# Mutating a minibinder against a bacterial thioesterase

The target is a thioesterase from Gammaproteobacteria.

Target sequence: MARIQIDYPEQQTIFTHQAILRITDLNYGNHLAHDTLISLIHDARAQMFIAHGHREIDIEGVGIVVADLGICYRAEVFYPDTLTIEVAVDELSRKGGDLIYRVTKNSDGALVALAKTGIVFFDYQERKAVTVPEAFKAIVANATAQA

Starting binder sequence: SIEIVYVDGERVIVDITRHGDWVTHVFHFQDGETVVIQNKVLPDEVAEPVVKDGKVSVRVRKK

Backbone model:
């Protein structure tokens, strides 16, 4: 039984990212460090926005703020393996939502981790949360229509 | 800091660290599973581990 509630929403994938491990990404025991996986997940999210012509700090004039993060680690990763990081939207609210990440290792398809970030769309000039931009809604709608 | 919680009778060690406004809880289960939860915790707030229905989470509340 999973000890944290993270379920990857099948058919709601909005982006797939390939991560190449560096030997410095592993700890002494050949395990992927927790901080490293968090950084890889952040990069996957950033690359998703870049692929759509945006940035995390600029999506039609607003950005995102991460409110929380949860990760459940399931399997070890060894150098020189590579990882597939799938990004999905589980739930959209008026001003944000949950992004879910599924990390698998390419050598055998094993689940490495499931992760969740709570995000809020934020106007840096007004310093307040704002409604989810239409550009982001379009990313979600287009990806799920193609799935 | 280190705390201990019990999840369905299992003793779970929780490493709690802070960097700026972010607090990290790392839950170490006896079978080797690791759960990491990070929350933004303002100076007038406190974060505490919560166990419910065999699952872990973190609650942030005002002091």
């Amino acid at each position: 039984m999973a000890r944290i509630q993270i379920d990857y929403p099948e058919q709601q994938t909005i982006f797939t990212h390939q991560a190449i491990l560096r030997i410095t990404d592993l700890n002494y025991g050949n395990h992927l460090a927790h901080d490293t996986l968090i950084s890889l997940i952040h990069d996957a999210r950033a690359q998703m926005f870049i692929a759509h012509g945006h940035r995390e700090i600029d999506i039609e004039g607003v950005g995102i703020v991460v409110a929380d993060l949860g990760i459940c680690y399931r399997a070890e990763v060894f150098y020189p393996d590579t990882l597939t990081i799938e990004v999905a939207v589980d739930e959209l609210s008026r001003k944000g939502g949950d992004l879910i990440y599924r990390v698998t290792k390419n050598s055998d398809g094993a689940l490495v981790a499931l992760a969740k970030t709570g995000i809020v769309f934020f106007d840096y000039q007004e310093r307040k949360a704002v409604t989810v931009p239409e550009a982001f809604k379009a990313i979600v709608a287009n990806a799920t229509a193609q799935a | 800091s280190i705390e201990i919680v019990y999840v369905d009778g299992e003793r779970v060690i929780v490493d709690i660290t802070r960097h700026g406004d972010w607090v990290t809880h790392v839950f170490h289960f006896q079978d080797g599973e690791t759960v990491v939860i990070q929350n933004k915790v303002l100076p007038d707030e406190v974060a505490e581990p919560v166990v419910k229905d065999g699952k872990v989470s973190v609650r942030v509340r005002k002091k």

Nobody has measured binding here: every structure and outcome below is a computed prediction.

## The target's Arg3 and the binder's fourth strand

Round 1. Is a binder carrying Glu10 to Leu and Phe29 to Pro expected to keep, gain or lose binding?

Result: Likely to lose it, so the starting design remains our reference, the best design so far. Both original residues engage target Arg3, Glu10 through a salt bridge and Phe29 through packing, and the variant cannot be placed reliably on the target. Leucine removes a charge and proline tends to disrupt a strand, so either mutation could be responsible.

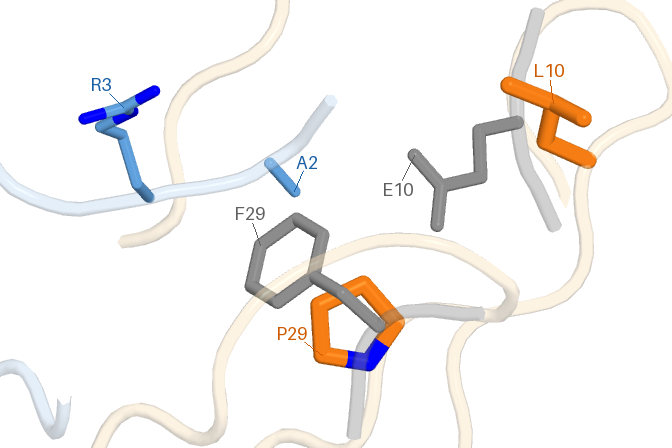
Binder Glu10 to Leu and Phe29 to Pro near target Ala2 and Arg3, with old side chains gray, new ones orange and target residues blue. Only one of the repeated predictions is pictured each time, with dashes for its possible hydrogen bonds; the discussion ignores those that don't recur across predictions.

Round 2. Would Thr34 to Ile make the binder better?

Result: Probably not; the prediction looks unchanged, and the reference stays. Binder Thr34 rests against target His34 and Tyr73 and forms a backbone hydrogen bond with Tyr73. Isoleucine lets go of His34 but keeps both links to Tyr73, which suggests that the threonine hydroxyl is dispensable.

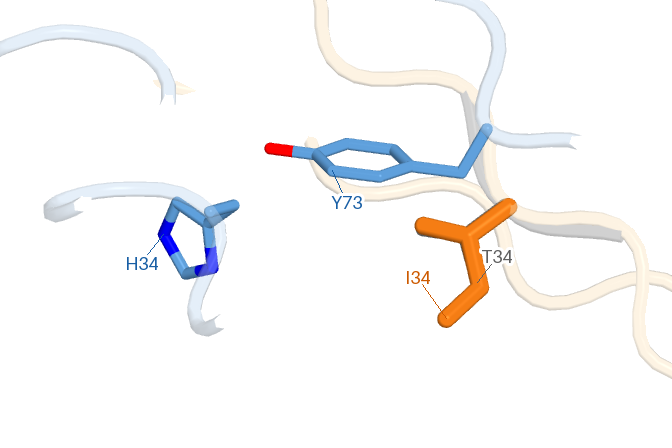
Binder Thr34 to Ile beside target His34 and Tyr73.

Round 3. Does combining Val26 to Ser with Val36 to Leu sacrifice binding strength?

Result: No, predicted strength is preserved, though neither mutation is carried forward. Binder position 26 gives up only a glancing contact with target His34. Leu36 keeps the backbone bond to target Ile71 and the packing on Tyr73, while trading His34 for Ile38 and Ile71, apparently an even exchange.

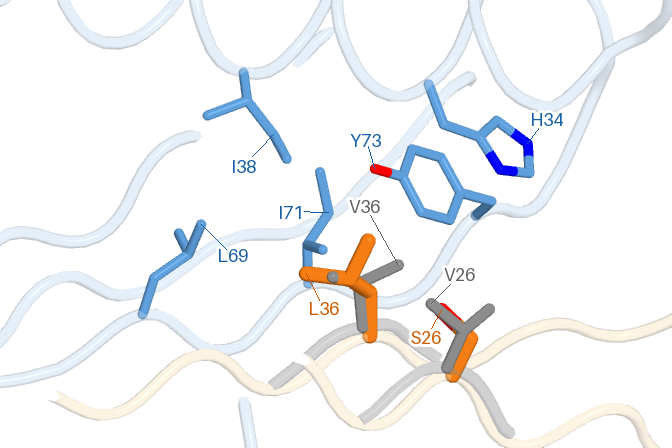
Binder Val26 to Ser and Val36 to Leu with target His34, Ile38, Ile71 and Tyr73.

Round 4. Should we expect Val35 to Met to keep, gain or lose binding?

Result: Likely to lose it, and the reference stands. Binder Val35 sits against target Ile4 and Cys72; with methionine, no dependable bound arrangement emerges. A plausible reading is that this spot prefers a compact, beta-branched side chain, the kind that also favors a strand.

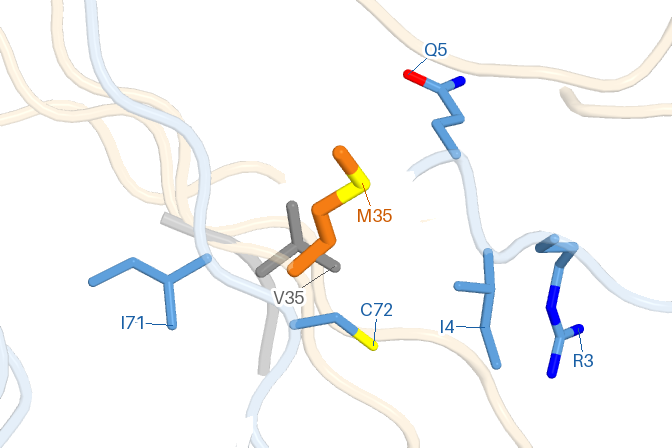
Binder Val35 to Met among target Arg3, Ile4, Gln5, Ile71 and Cys72.

Round 5. Would Thr34 to Asn with Val35 to Trp improve the binder?

Result: Probably not; it is predicted to be worse, and both are dropped. The original pair touches target Ile4, His34, Cys72 and Tyr73, whereas the variant's placement is uncertain. Tryptophan may be too bulky, and asparagine is a poorer strand former than threonine, but we cannot separate their effects.

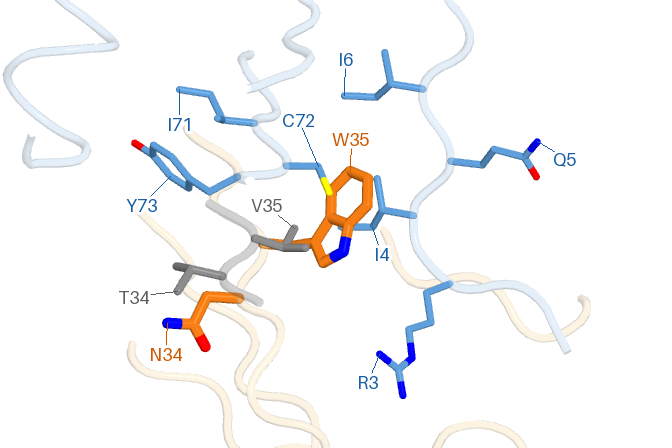
Binder Thr34 to Asn and Val35 to Trp near target Ile4, Cys72 and Tyr73.

## The flanks of the paired strands

Round 6. What is expected of binding after Asp31 to Tyr and Asn39 to Tyr?

Result: A likely loss, so the reference holds. Asp31, in a binder loop, makes a salt bridge with target Arg3, while Asn39 only grazes target Ala67 and Asp68. The variant has no trustworthy position on the target. Removing the charge may matter, though so may adding either large ring.

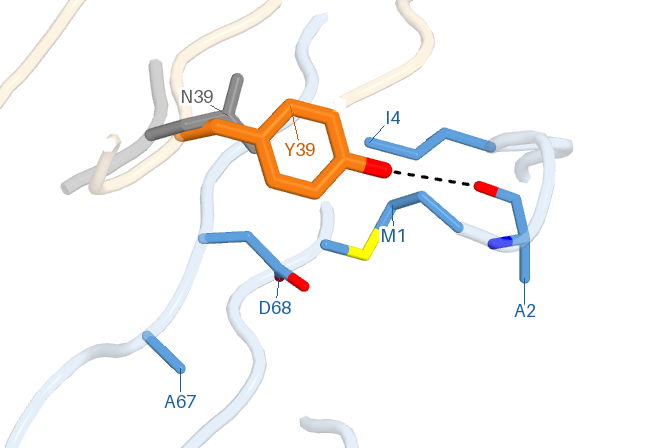
Binder Asn39 to Tyr, shown with target Met1, Ala2, Ile4, Ala67 and Asp68.

Round 7. Is Asn39 to Val alone expected to keep, gain or lose binding?

Result: Likely to keep it, without displacing the reference. Valine brushes target Ala67 and Asp68 as lightly as asparagine does, so this side chain seems to contribute little.

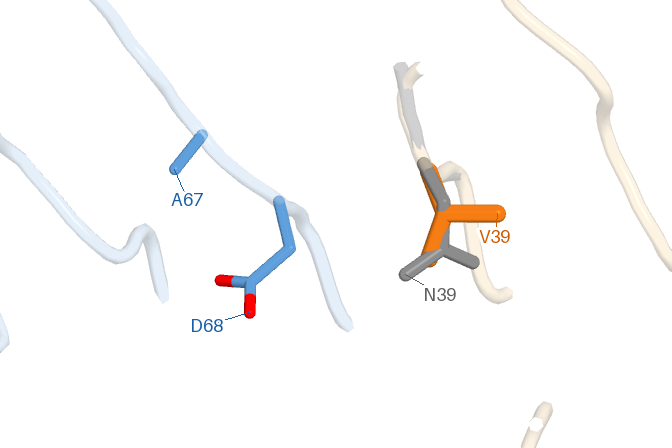
Binder Asn39 to Val beside target Ala67 and Asp68.

Round 8. Would Trp22 to Arg together with Thr34 to Ile make a better binder?

Result: Probably not; the prediction is far worse, and the pair is discarded. Binder Trp22 covers target Val66 and Ala67, while the variant's contacts cannot be read with confidence. Since Thr34 to Ile alone is harmless in round 2, suspicion falls on arginine, which offers a charge where a broad ring meets a nonpolar patch.

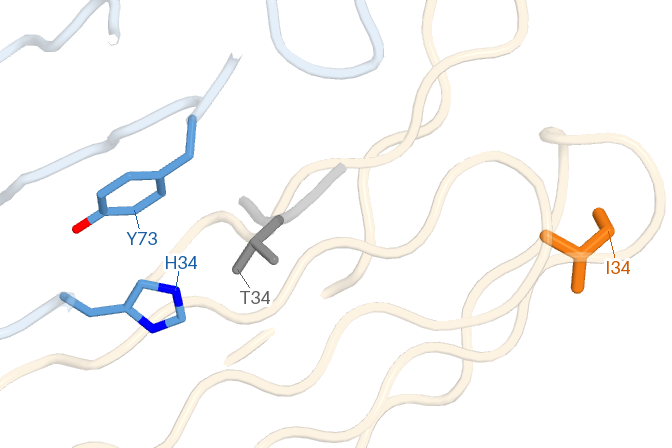
Binder Thr34 to Ile near target His34 and Tyr73, with the variant laid onto the earlier design's pose.

## Around the target's His34 and Ile71

Round 9. Does Val36 to His cost binding strength?

Result: No, modelled strength is preserved, and the reference keeps valine. Histidine retains the packing on target His34 and Tyr73 and the backbone bond to Ile71, and adds a hydrogen bond to His34. Binder Lys40 gains a backbone bond to target Ala67, while binder Thr34 stops packing against Tyr73. Extra hydrogen bonds need not bring a net gain.

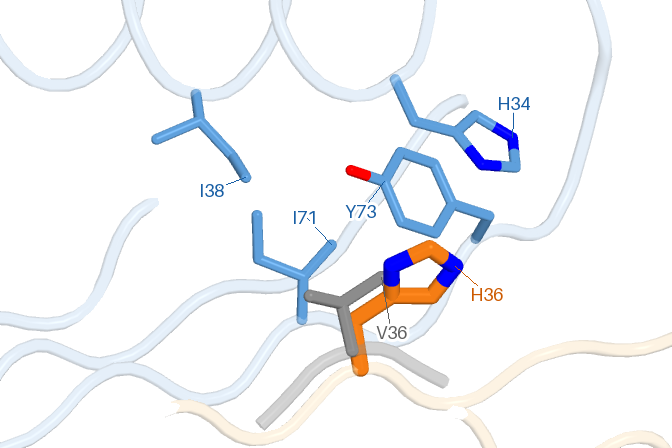
Binder Val36 to His among target His34, Ile38, Ile71 and Tyr73.

Round 10. Do we expect Val36 to Thr plus Gln38 to Val to keep, gain or lose binding?

Result: Likely to lose it, so neither is kept. Binder Val36 and Gln38 make backbone bonds to target Ile71 and Leu69 respectively, and the variant finds no convincing fit. Threonine adds polarity at a packed position and valine may not reproduce glutamine's contact with Leu69; either could be the cause.

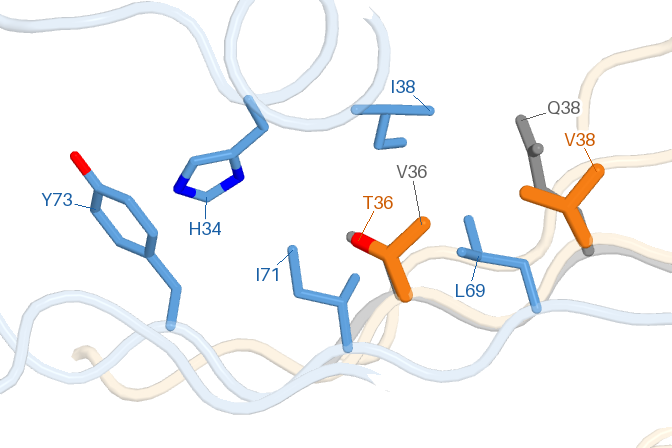
Binder Val36 to Thr and Gln38 to Val with target His34, Leu69, Ile71 and Tyr73.

## The target's N-terminus and the strand through Cys72

Round 11. Would Phe29 to Lys make the binder better?

Result: Probably not; it is predicted to be worse, and Phe29 stays. The binder's ring lies against target Arg3, and with lysine the complex becomes uncertain. A positive charge beside arginine is presumably unwelcome, and losing the ring could matter both here and in round 1.

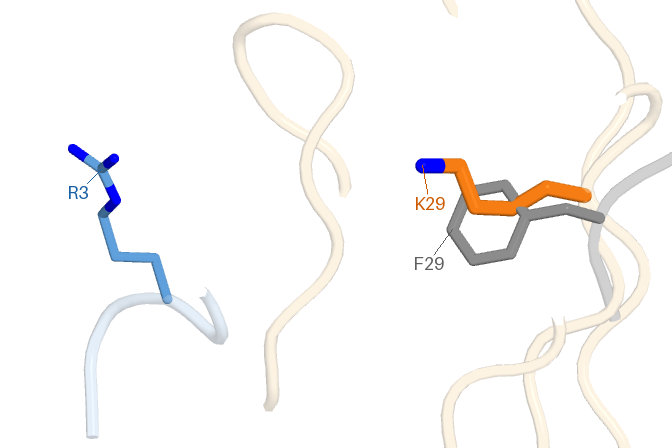
Binder Phe29 to Lys beside target Arg3.

Round 12. Does Glu33 to Trp with Val35 to Ile sacrifice binding strength?

Result: No, predicted strength improves greatly, and this becomes the reference. Binder Glu33 forms salt bridges with target Arg3 and Arg74 and touches Cys72; tryptophan instead spreads across Met1, Cys72, Tyr73 and Arg74. Ile35 keeps target Cys72 but loses Ile4, and binder Lys55 and Val56 lose their hydrogen bonds to the backbone of target Ala2 and Arg3. Broad packing plausibly outweighs these losses, although the credit belongs to the pair.

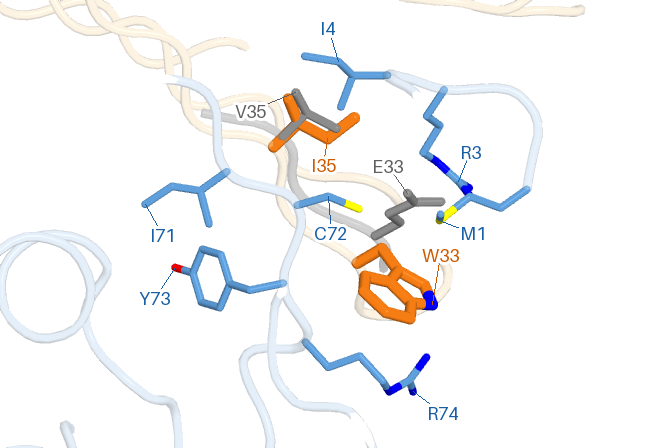
Binder Glu33 to Trp and Val35 to Ile with target Met1, Arg3, Ile4, Cys72, Tyr73 and Arg74.

Round 13. On this new reference, are Thr34 to Ile and Ile37 to Phe expected to keep, gain or lose binding?

Result: Likely to gain it, and both are carried forward. Ile34 holds target Tyr73 just as threonine does. Binder Ile37 by now only skims target Leu69, whereas phenylalanine reaches Ile4 and Gly70. The hydrogen bonds from binder Lys55 and Val56 also return, so the pair may help settle the target's N-terminus.

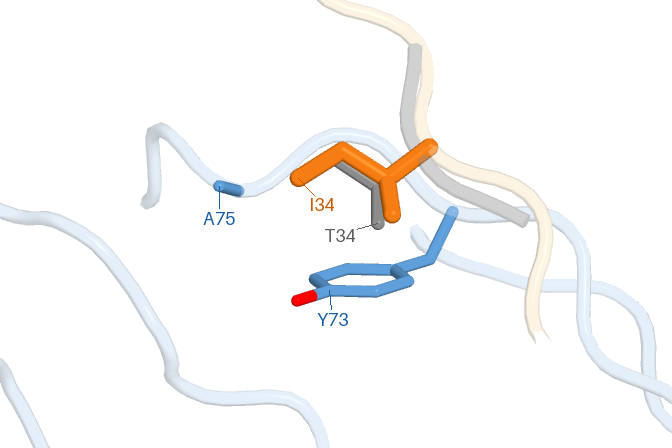
Binder Thr34 to Ile beside target Tyr73 and Ala75.

Round 14. Would Val36 to Tyr improve the binder?

Result: Probably not; it is modelled as far worse, and valine stays. Tyrosine keeps the contact with target His34 and the backbone bond to Ile71, and adds packing on Ile38 and Ile71. Elsewhere, binder Trp33 trades target Tyr73 for Arg3, and binder Lys55 touches Ala2 without its hydrogen bond. The large ring may shift the interface, but the contacts do not fully explain so steep a fall.

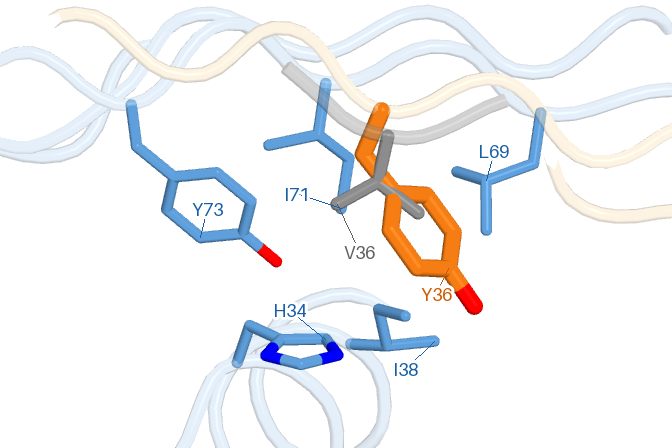
Binder Val36 to Tyr among target His34, Ile38, Leu69, Ile71 and Tyr73.

Round 15. Does reverting Phe37 to Ile give up binding strength?

Result: No, computed strength is preserved, and the reference keeps Phe37. Isoleucine still meets target Ile4 but loses Gly70, while binder Val26 settles against target His34. The ring therefore seems inessential, hinting that Ile34 helps in round 13 despite being neutral in the starting design.

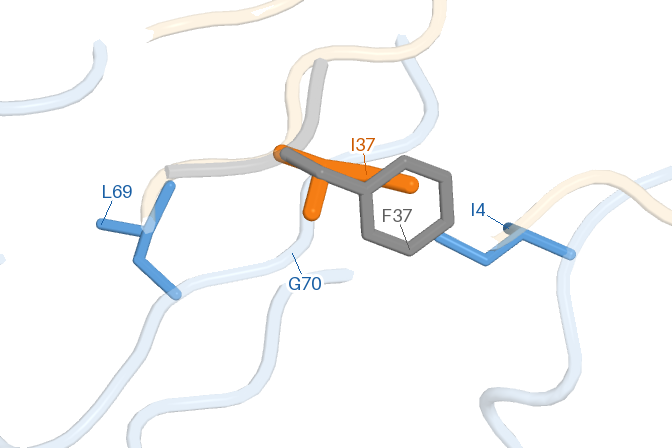
Binder Phe37 to Ile near target Ile4, Leu69 and Gly70.

## Beyond the rim of the interface

Round 16. Is Lys52 to Glu expected to keep, gain or lose binding?

Result: Likely to gain it, and the variant becomes the reference. Neither side chain, on the binder's fifth strand, touches the target consistently, so contacts do not explain the gain. A longer-range effect of reversing the charge is one possibility.

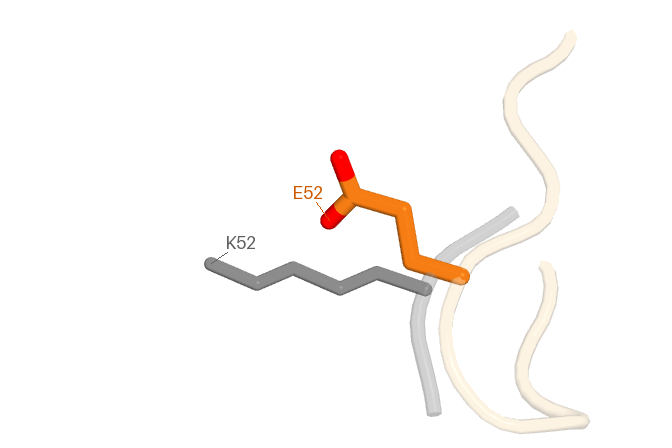
Binder Lys52 to Glu, with no target residue near enough to be drawn.

## The whole interface

The best design carries Glu33 to Trp, Thr34 to Ile, Val35 to Ile, Ile37 to Phe and Lys52 to Glu. It is predicted to be far better than the start, with a confidently modelled interface.

Final binder sequence: SIEIVYVDGERVIVDITRHGDWVTHVFHFQDGWIIVFQNKVLPDEVAEPVVEDGKVSVRVRKK

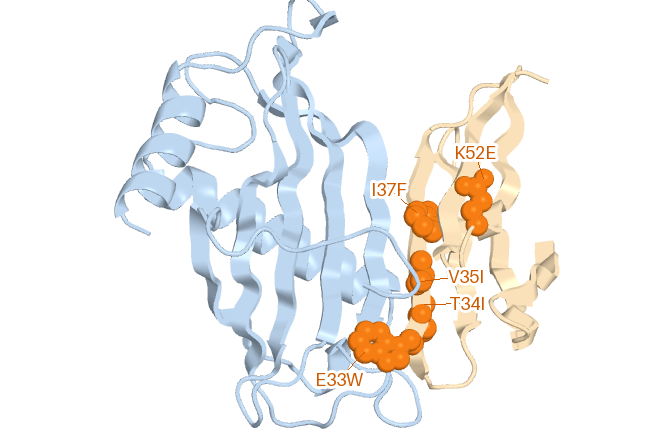
The final complex, with the target pale blue, the binder pale orange and side chains that differ from the start as orange spheres.

So what does this target want? The predictions favor a binder strand whose positions 34, 36 and 38 bond to the backbone of target Tyr73, Ile71 and Leu69. Along it, they favor Trp33 together with Ile35, isoleucine at 34, and phenylalanine or isoleucine at 37 against target Ile4. Valine suits position 36, where the starting design also tolerates leucine and histidine.

Around that strand, they favor surrounding target Arg3 with the binder's acidic Glu10 and Asp31 and aromatic Phe29, keeping binder Trp22 against target Ala67, and placing glutamate at 52. They disfavor methionine at 35, tyrosine at 36 and lysine at 29, and probably arginine at 22. Proline at 29, tryptophan at 35 and valine at 38 also deserve caution, though each appears only alongside another mutation.